Student: The target is a YgiT-type zinc finger protein from Chloroflexota, and the site spans an acidic helix with neighbouring strands and loops. The binder is an antibody Fv.

Target sequence: MNEHVCRTCGGPLEAQRVTRLQQYAGHWYLIENVPALVCRQCGEQYFTPDAHDLVVDLVSGGGEPVRTEMVAVYDAERSST

Starting Fv: VH: QVQLQQSRAELARPGASVKMSCKASGYTFTSLLIQWVKQRPGQALEWIGYIITRSGITKNNQKFKDKATLTADKSSSTAYMQLSSLTSDDSAVYYCARDLTWDSYWGQGTTLTVSS VL: DIVLTQSPAILSVTPGDSVSLSCRASQSVILILHWYQQRSHESPRLLITYALSLGSGIPSRFSGNGSGTDFTLNINSVETEDFGMYFCQQSSEYPYTFGGGTKLEIK

Predicted structure:
């Protein structure tokens, strides 16, 4: 194979900047413009160690967000009525 | 425009320490990390480590763990590298670089000469 | 540590020639391999990121390809400003490492 394949589905990988969803200490964060390899077939994302360290630093160190968003939260046991 | 301005050449004696600087401009200093690289004549480039400039957290190549200390000053938008216990093997050009991805920028290098 | 082996060590060409430079990794780096140019007395300059993607402002005569351990930098129709050193670098795992370089020189 001329390109490295996705570990999840075997599809081809492509370099992109993505919005990464990161959970830390019970909260969810969106980190925009993170470099990643993205599987063109299944969408799985792979990050370099330094990209991961930067993401963790932002969410764990209380970095100043550029904005905040309201998200709807649904409970599948209750909201299905 | 993005610039990384490194401090001028250093001449040092064995056993001394030197601290070189990398001043950033043209972007938000605290938004990315600063990488440090060593280049000796006729040898491969060596990755020293990086510093996350917002928090001061570092990742060092184990080879340089006791040699290089990376710091940053947010108020002056300047990253620093201190080299300790200098030997002739530390004679090299040292580069700082903003990130190694799509918009990578490198400083002009600081030459260190360690002479006995 | 991941060892990157570049070949040839020296490549002598005439402007207008097309060339290919090789970088081989001791283990798979996926696509997390980058190519740099360093002209004489200058700092390194990013050419190709993630094996395949042109760096910002880099001319299209440069291109990259490769698979898990074998990577190639191509320069179509070498120009006089292209002479210098070329390095590959991996950021797949710590410690990050560089290849030994290929010197592109005028014949």
């Amino acid at each position: 194979m001329n390109e490295h394949v996705c570990r999840t589905c075997g599809g081809p990988l492509e370099a992109q900047r993505v919005t990464r969803l990161q959970q830390y200490a019970g909260h969810w964060y969106l980190i925009e413009n993170v470099p990643a390899l993205v599987c063109r077939q299944c969408g799985e994302q792979y990050f370099t160690p330094d990209a991961h360290d930067l993401v963790v630093d932002l969410v764990s160190g209380g970095g100043e967000p550029v904005r905040t968003e309201m998200v709807a939260v649904y409970d599948a046991e209750r909201s299905s009525t | 425009q993005v610039q990384l301005q490194q401090s001028r050449a250093e001449l040092a004696r064995p056993g001394a320490s030197v601290k070189m600087s990398c001043k950033a401009s043209g972007y938000t200093f605290t938004s990315l990390l600063i990488q440090w690289v060593k280049q000796r004549p006729g040898q491969a480039l060596e990755w020293i480590g990086y510093i996350i400039t917002r928090s001061g957290i570092t990742k060092n190549n184990q080879k340089f763990k006791d040699k290089a200390t990376l710091t940053a000053d947010k108020s002056s938008s300047t990253a620093y590298m201190q080299l300790s216990s200098l030997t002739s093997d530390d004679s090299a050009v040292y580069y700082c670089a903003r990130d190694l991805t799509w918009d990578s920028y490198w400083g002009q290098g600081t030459t260190l000469t360690v002479s006995s | 540590d991941i060892v990157l082996t570049q070949s040839p060590a020296i490549l002598s060409v005439t402007p207008g020639d097309s060339v290919s430079l090789s970088c081989r990794a001791s283990q798979s780096v996926i696509l997390i391999l980058h190519w740099y140019q360093q002209r004489s007395h200058e700092s390194p300059r990013l050419l190709i990121t993630y094996a395949l993607s042109l760096g910002s402002g880099i001319p299209s005569r440069f291109s990259g390809n490769g698979s898990g351990t074998d990577f190639t930098l191509n320069i179509n129709s070498v120009e006089t400003e292209d002479f210098g050193m070329y390095f590959c670098q991996q950021s797949s795992e710590y410690p990050y490492t560089f290849g030994g370089g290929t010197k592109l020189e005028i014949k």

How should I read the results?

Tutor: Structures and binding effects alike are computed, and none has been tested experimentally. Numbering is sequential along each chain. Binder residues are marked VH or VL, and the others belong to the target. Each variant is compared with the template, the best design so far.

Student: VH Thr101, in CDR-H3, rests against target Pro35. What does VH Thr101Ala do?

Tutor: It ranks better and becomes the template. Alanine keeps the Pro35 contact, so a small nonpolar group may be all that ring needs. Elsewhere, VL Tyr94 loses a hydrogen bond to the Asp50 backbone.

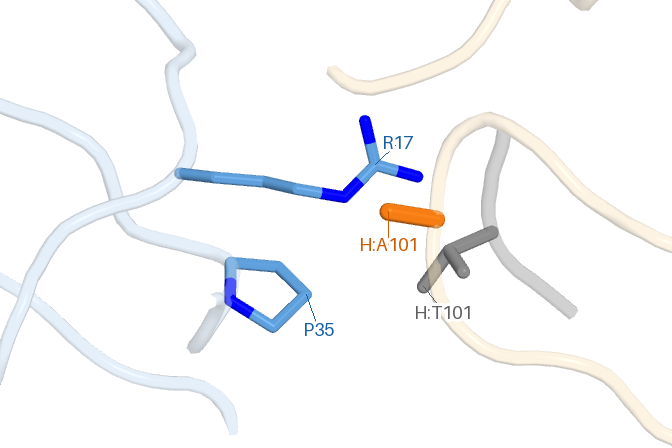
VH Thr101Ala near Arg17 and Pro35, with the old side chain gray, the new one orange and target residues blue. These views use one predicted model apiece and draw its polar contacts as dashes; a bond that most other predictions lack is treated as absent in the text.

Student: Next door, VH Trp102 lies across Ala15, Gln16 and Arg17. How about VH Trp102Phe?

Tutor: The modelled interface deteriorates. Phenylalanine reaches the same residues, but its smaller ring probably covers them less fully. VL contacts with Glu3 and His4 also go, although VL Tyr94 regains its backbone bond.

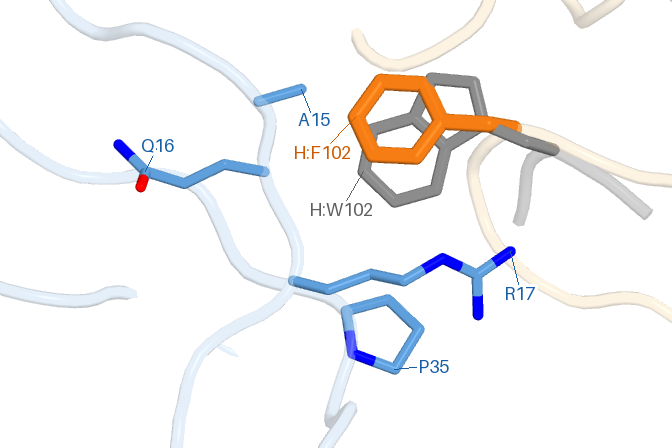
VH Trp102Phe beside target Ala15, Gln16, Arg17 and Pro35.

Student: VL Ser92, in CDR-L3, only grazes Pro49. What happens with VL Ser92Asp?

Tutor: This substitution is predicted to stabilize the complex and is carried forward. Aspartate forms a salt bridge with Arg7, and VH Tyr50 settles against Asp53. Giving a nearly idle position a charge partner likely explains the gain.

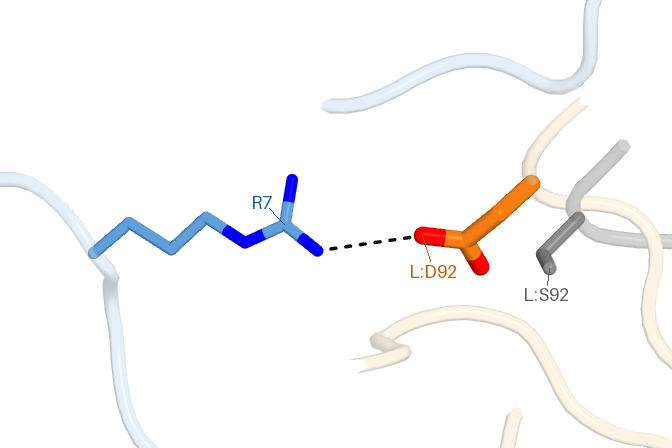
VL Ser92Asp with target Arg7.

Student: And VH Trp102Asp? The tryptophan now covers Pro35 as well as Ala15, Gln16 and Arg17.

Tutor: That ranks worse. Aspartate makes a salt bridge to Arg17, which apparently cannot replace the broad packing of the indole ring.

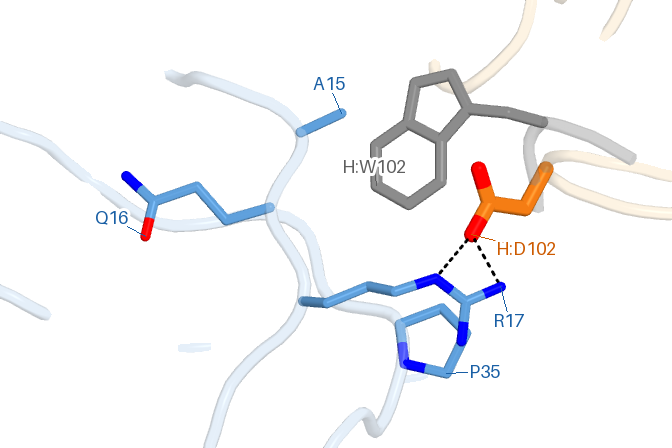
VH Trp102Asp beside target Ala15, Gln16, Arg17 and Pro35.

Student: In CDR-L1, VL Ile32 touches Thr48. What of VL Ile32Val?

Tutor: It is predicted to be severely damaging. Valine still touches Thr48, and new contacts appear with Leu54 and His4 elsewhere, but the bridge from VL Asp92 to Arg7 disappears. The shorter side chain may let neighbouring loops shift.

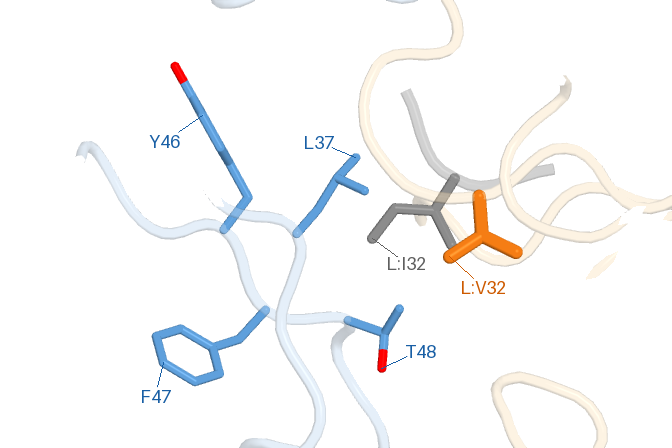
VL Ile32Val among target Leu37, Tyr46, Phe47 and Thr48.

Student: One variant combines VH Ala101Thr, VL Gly55Leu and VL Asp92Glu. The alanine meets Pro35, the CDR-L2 glycine has no steady partner, and the aspartate pairs with Arg7.

Tutor: Together they rank far worse. Neither threonine nor leucine holds a target contact, and glutamate merely brushes Arg7 and Pro49, though VH Leu33 picks up Leu54. The lost salt bridge may matter, but the three effects cannot be separated.

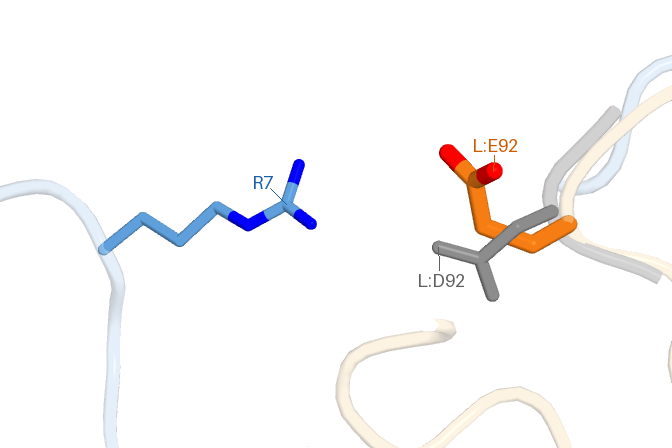
VL Asp92Glu with target Arg7.

Student: VL Tyr96, in CDR-L3, sits against Pro49 and Asp50, hydrogen-bonding to the side chain and backbone of Asp50. How does VL Tyr96Ile fare?

Tutor: The prediction is a strongly destabilized complex, with no reliable binding arrangement. Isoleucine lacks both the reach and the hydroxyl that presumably anchor this end of the helix.

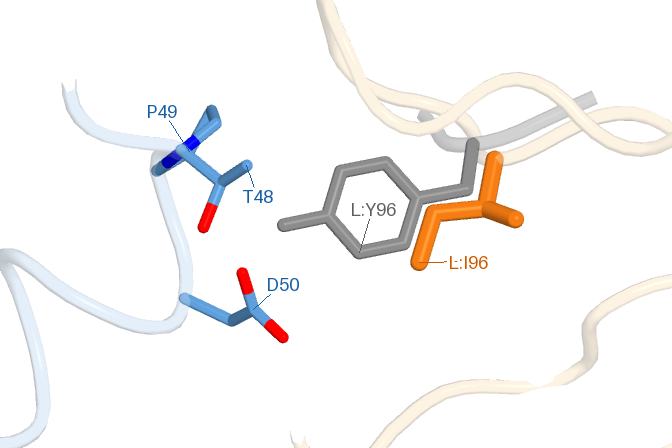
VL Tyr96Ile near target Thr48, Pro49 and Asp50.

Student: Nearby, VL Tyr94 leans on Pro49 and hydrogen-bonds to Asp53 and the backbones of Pro49 and Asp50. What about VL Tyr94His?

Tutor: It ranks worse. Histidine keeps the Pro49 packing but none of those bonds, perhaps because it is too short. VH Tyr50 also loses its packing against Asp53.

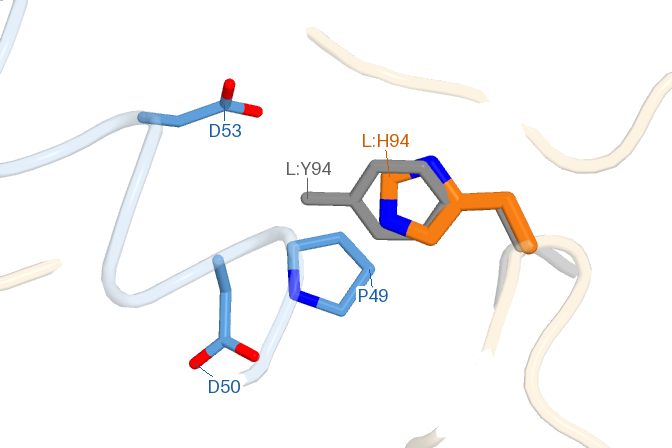
VL Tyr94His near target Pro49, Asp50 and Asp53.

Student: VL Leu31, in CDR-L1, contacts Arg7 and Tyr46, and its backbone bonds to His4. What follows from VL Leu31Phe?

Tutor: The modelled interface deteriorates sharply. The Fv can no longer be placed with confidence, so crowding by the rigid ring is only a guess.

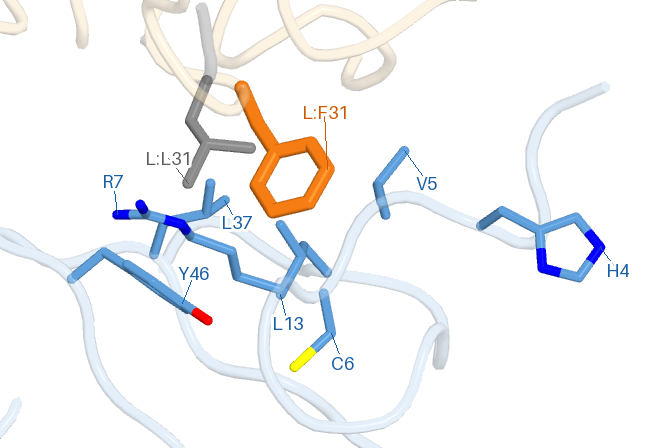
VL Leu31Phe amid target His4, Arg7, Leu13, Leu37 and Tyr46.

Student: VH Arg54, in CDR-H2, touches Gly61 and holds Asp57 through a salt bridge and a bond to its backbone. Suppose VH Arg54Tyr comes with VL Tyr94Phe and VL Tyr96Trp, replacing the tyrosines at Pro49, Asp50 and Asp53?

Tutor: That variant ranks far worse and yields no trustworthy arrangement. Removing a positive charge and two hydroxyls plausibly leaves the acidic helix short of partners, though no single substitution can be blamed.

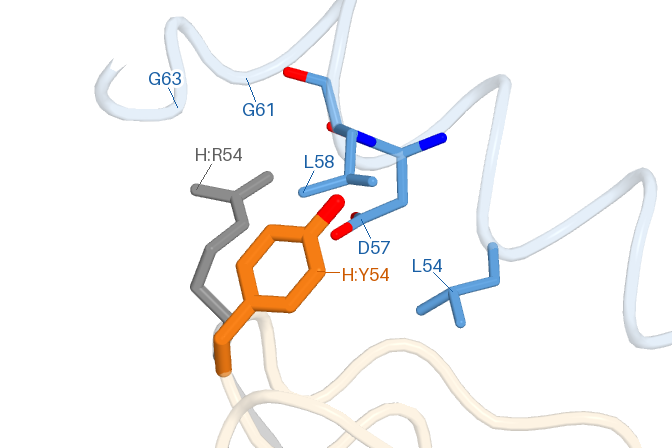
VH Arg54Tyr, laid onto the template's pose, near target Leu54, Asp57, Leu58, Gly61 and Gly63.

Student: Back at VL Ile32 and its Thr48 contact, what does VL Ile32Tyr give?

Tutor: A large predicted destabilization. Yet tyrosine lies against Leu37, Tyr46, Phe47 and Thr48 and bonds to the backbones of Tyr46 and Phe47. These contacts don't explain the result, though burying a hydroxyl might carry a cost.

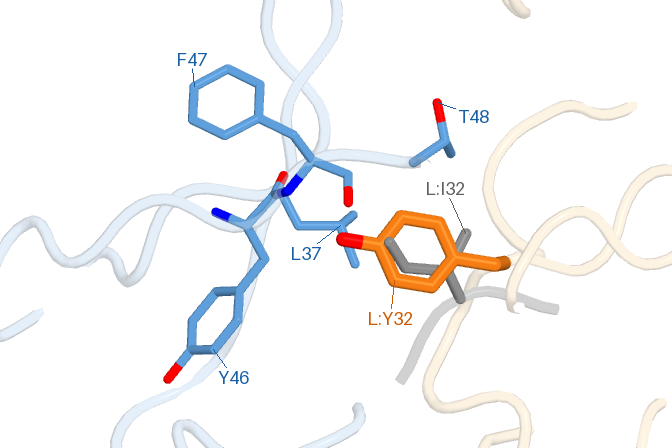
VL Ile32Tyr among target Leu37, Tyr46, Phe47 and Thr48.

Student: What if VL Tyr94Arg replaces the tyrosine that engages Pro49, Asp50 and Asp53?

Tutor: It is predicted to be tolerated, ranking about the same, so the template stays. Arginine keeps the Pro49 packing and forms a salt bridge with Asp53, which may offset the lost hydrogen bonds.

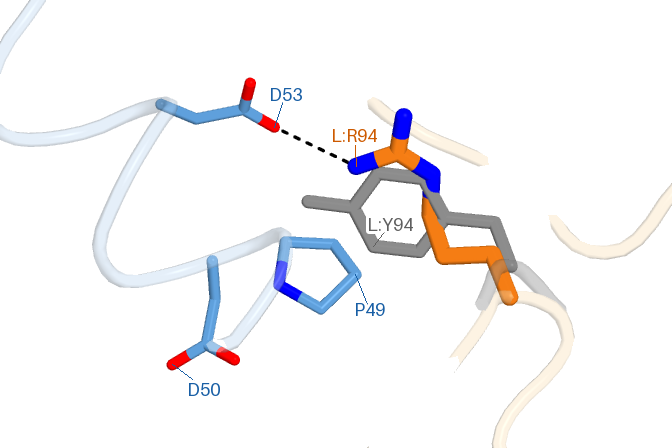
VL Tyr94Arg near target Pro49, Asp50 and Asp53.

Student: And VH Arg54Glu, where the arginine pairs with Asp57 and touches Gly61?

Tutor: This one is predicted to be highly damaging, and no dependable placement emerges. Reversing the charge probably turns attraction to Asp57 into repulsion.

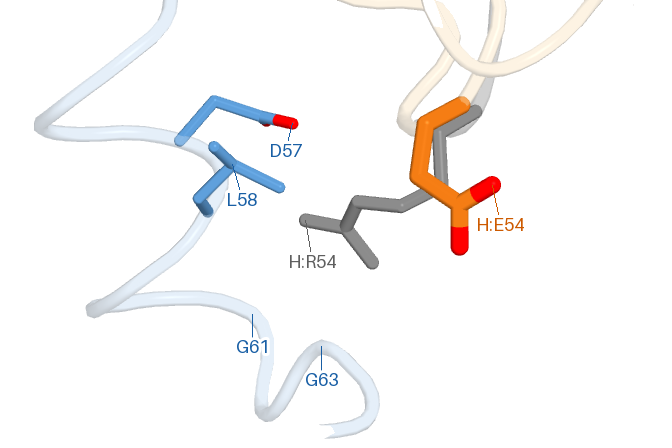
VH Arg54Glu, laid onto the template's pose, near target Asp57, Leu58, Gly61 and Gly63.

Student: Consider VH Ile52Leu, VH Asp99Asn and VL Ile32Phe together. VH Ile52, in CDR-H2, contacts Leu54 and Asp57, VH Asp99 in CDR-H3 has no steady target partner, and VL Ile32 meets Thr48.

Tutor: The modelled interface improves, and all three enter the template. Leucine adds a contact with Asp53, asparagine stays unengaged, and phenylalanine spreads over Leu37, Tyr46, Phe47 and Thr48. A ring without a hydroxyl may suit this largely hydrophobic patch, but either VH substitution could also account for the gain.

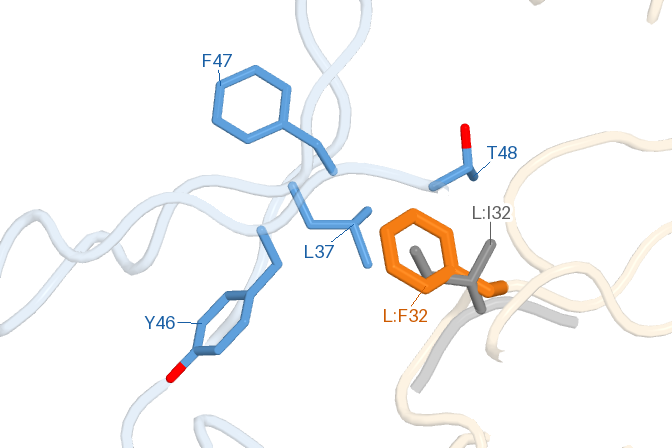
VL Ile32Phe among target Leu37, Tyr46, Phe47 and Thr48.

Student: VL Ile30, in CDR-L1, now nestles among Val5, Arg7, Leu13, Leu37 and Tyr46. How does VL Ile30Phe compare?

Tutor: It ranks worse. The ring keeps all those neighbours except Val5, while hydrogen bonds from VL Ser28 to Arg7 and VL Ser67 to Asn2 vanish. Its bulk may displace the target's N-terminal segment.

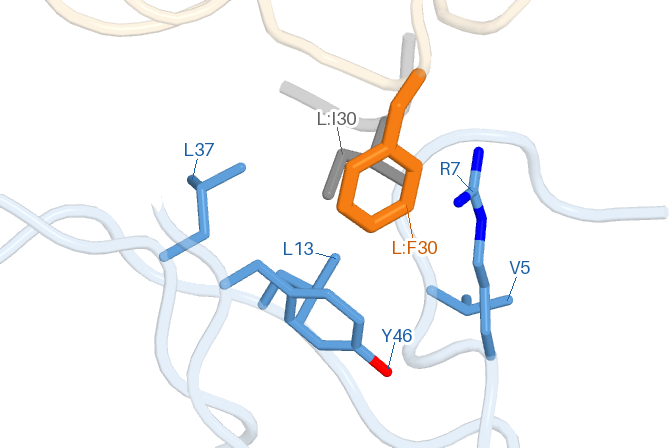
VL Ile30Phe amid target Val5, Arg7, Leu13, Leu37 and Tyr46.

Student: What about VH Ala101Pro with VL Asp92Glu and VL Tyr96Pro? The alanine meets Pro35, the aspartate Arg7, and the tyrosine Pro49 and Asp50.

Tutor: The combination is predicted to destabilize the complex greatly, leaving its geometry uncertain. Prolines could distort the loops, and the tyrosine's hydroxyl is gone, but each substitution's share is unknown.

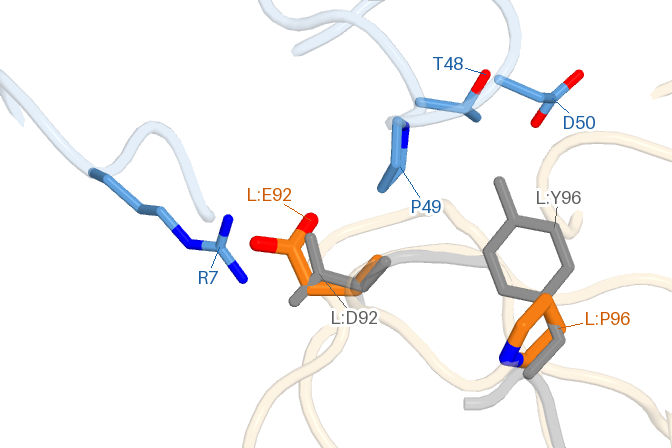
VL Tyr96Pro and VL Asp92Glu, laid onto the template's pose, near target Arg7, Thr48, Pro49 and Asp50.

Student: And VL Asp92Tyr, at the salt bridge to Arg7?

Tutor: The modelled interface deteriorates. Tyrosine only skims Arg7 and Pro49, VL Ser28 loses its bond to Arg7, and VL Ile30 parts from Arg7 and Leu13. Aspartate may help hold the arginine in place for those neighbours.

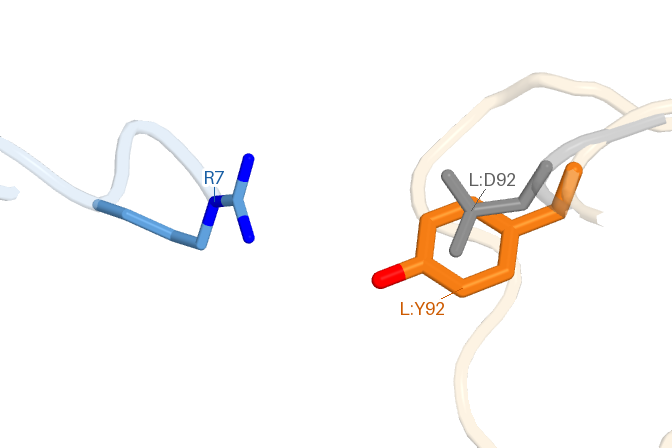
VL Asp92Tyr with target Arg7.

Student: Which design comes out best overall?

Tutor: The one carrying VH Ile52Leu, VH Asp99Asn, VH Thr101Ala, VL Ile32Phe and VL Ser92Asp. It ranks far better than the start, and its interface is confidently predicted.

Final Fv: VH: QVQLQQSRAELARPGASVKMSCKASGYTFTSLLIQWVKQRPGQALEWIGYILTRSGITKNNQKFKDKATLTADKSSSTAYMQLSSLTSDDSAVYYCARNLAWDSYWGQGTTLTVSS VL: DIVLTQSPAILSVTPGDSVSLSCRASQSVILFLHWYQQRSHESPRLLITYALSLGSGIPSRFSGNGSGTDFTLNINSVETEDFGMYFCQQSDEYPYTFGGGTKLEIK

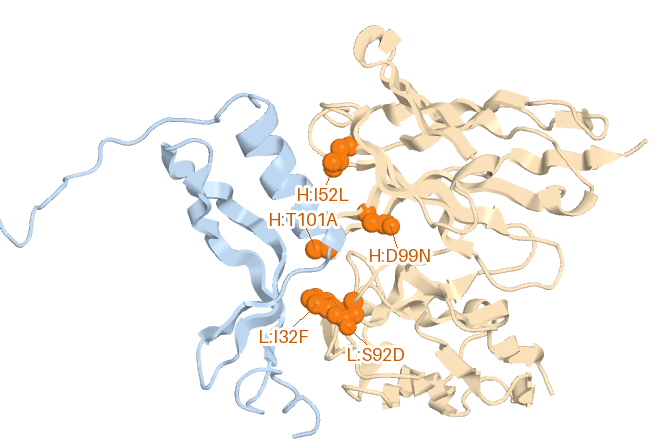
The whole final complex, with the target pale blue, the binder pale orange and side chains that differ from the start as orange spheres.

Student: So what does this target want from a binder?

Tutor: Along the acidic helix, the predictions favor hydrogen-bond donors and positive charge: VL Tyr96 at Asp50, VH Tyr50 and either tyrosine or arginine at VL 94 facing Asp53, and VH Arg54 with VH Ser55 at Asp57. Arg7 is best met by aspartate at VL 92.

Across the strands, they favor closely fitted nonpolar side chains: broad VH Trp102, small VH Ala101, and aliphatic VL Ile30 and VL Leu31. VL Phe32 fits this picture, but is supported only alongside VH Leu52 and VH Asn99.

They argue against acid opposite Asp57, removing the helix's hydrogen-bond partners, shrinking VH Trp102, phenylalanine at VL 30 or 31, and valine or tyrosine at VL 32. An added contact or salt bridge is not enough by itself, and has to be weighed against what the old side chain provides.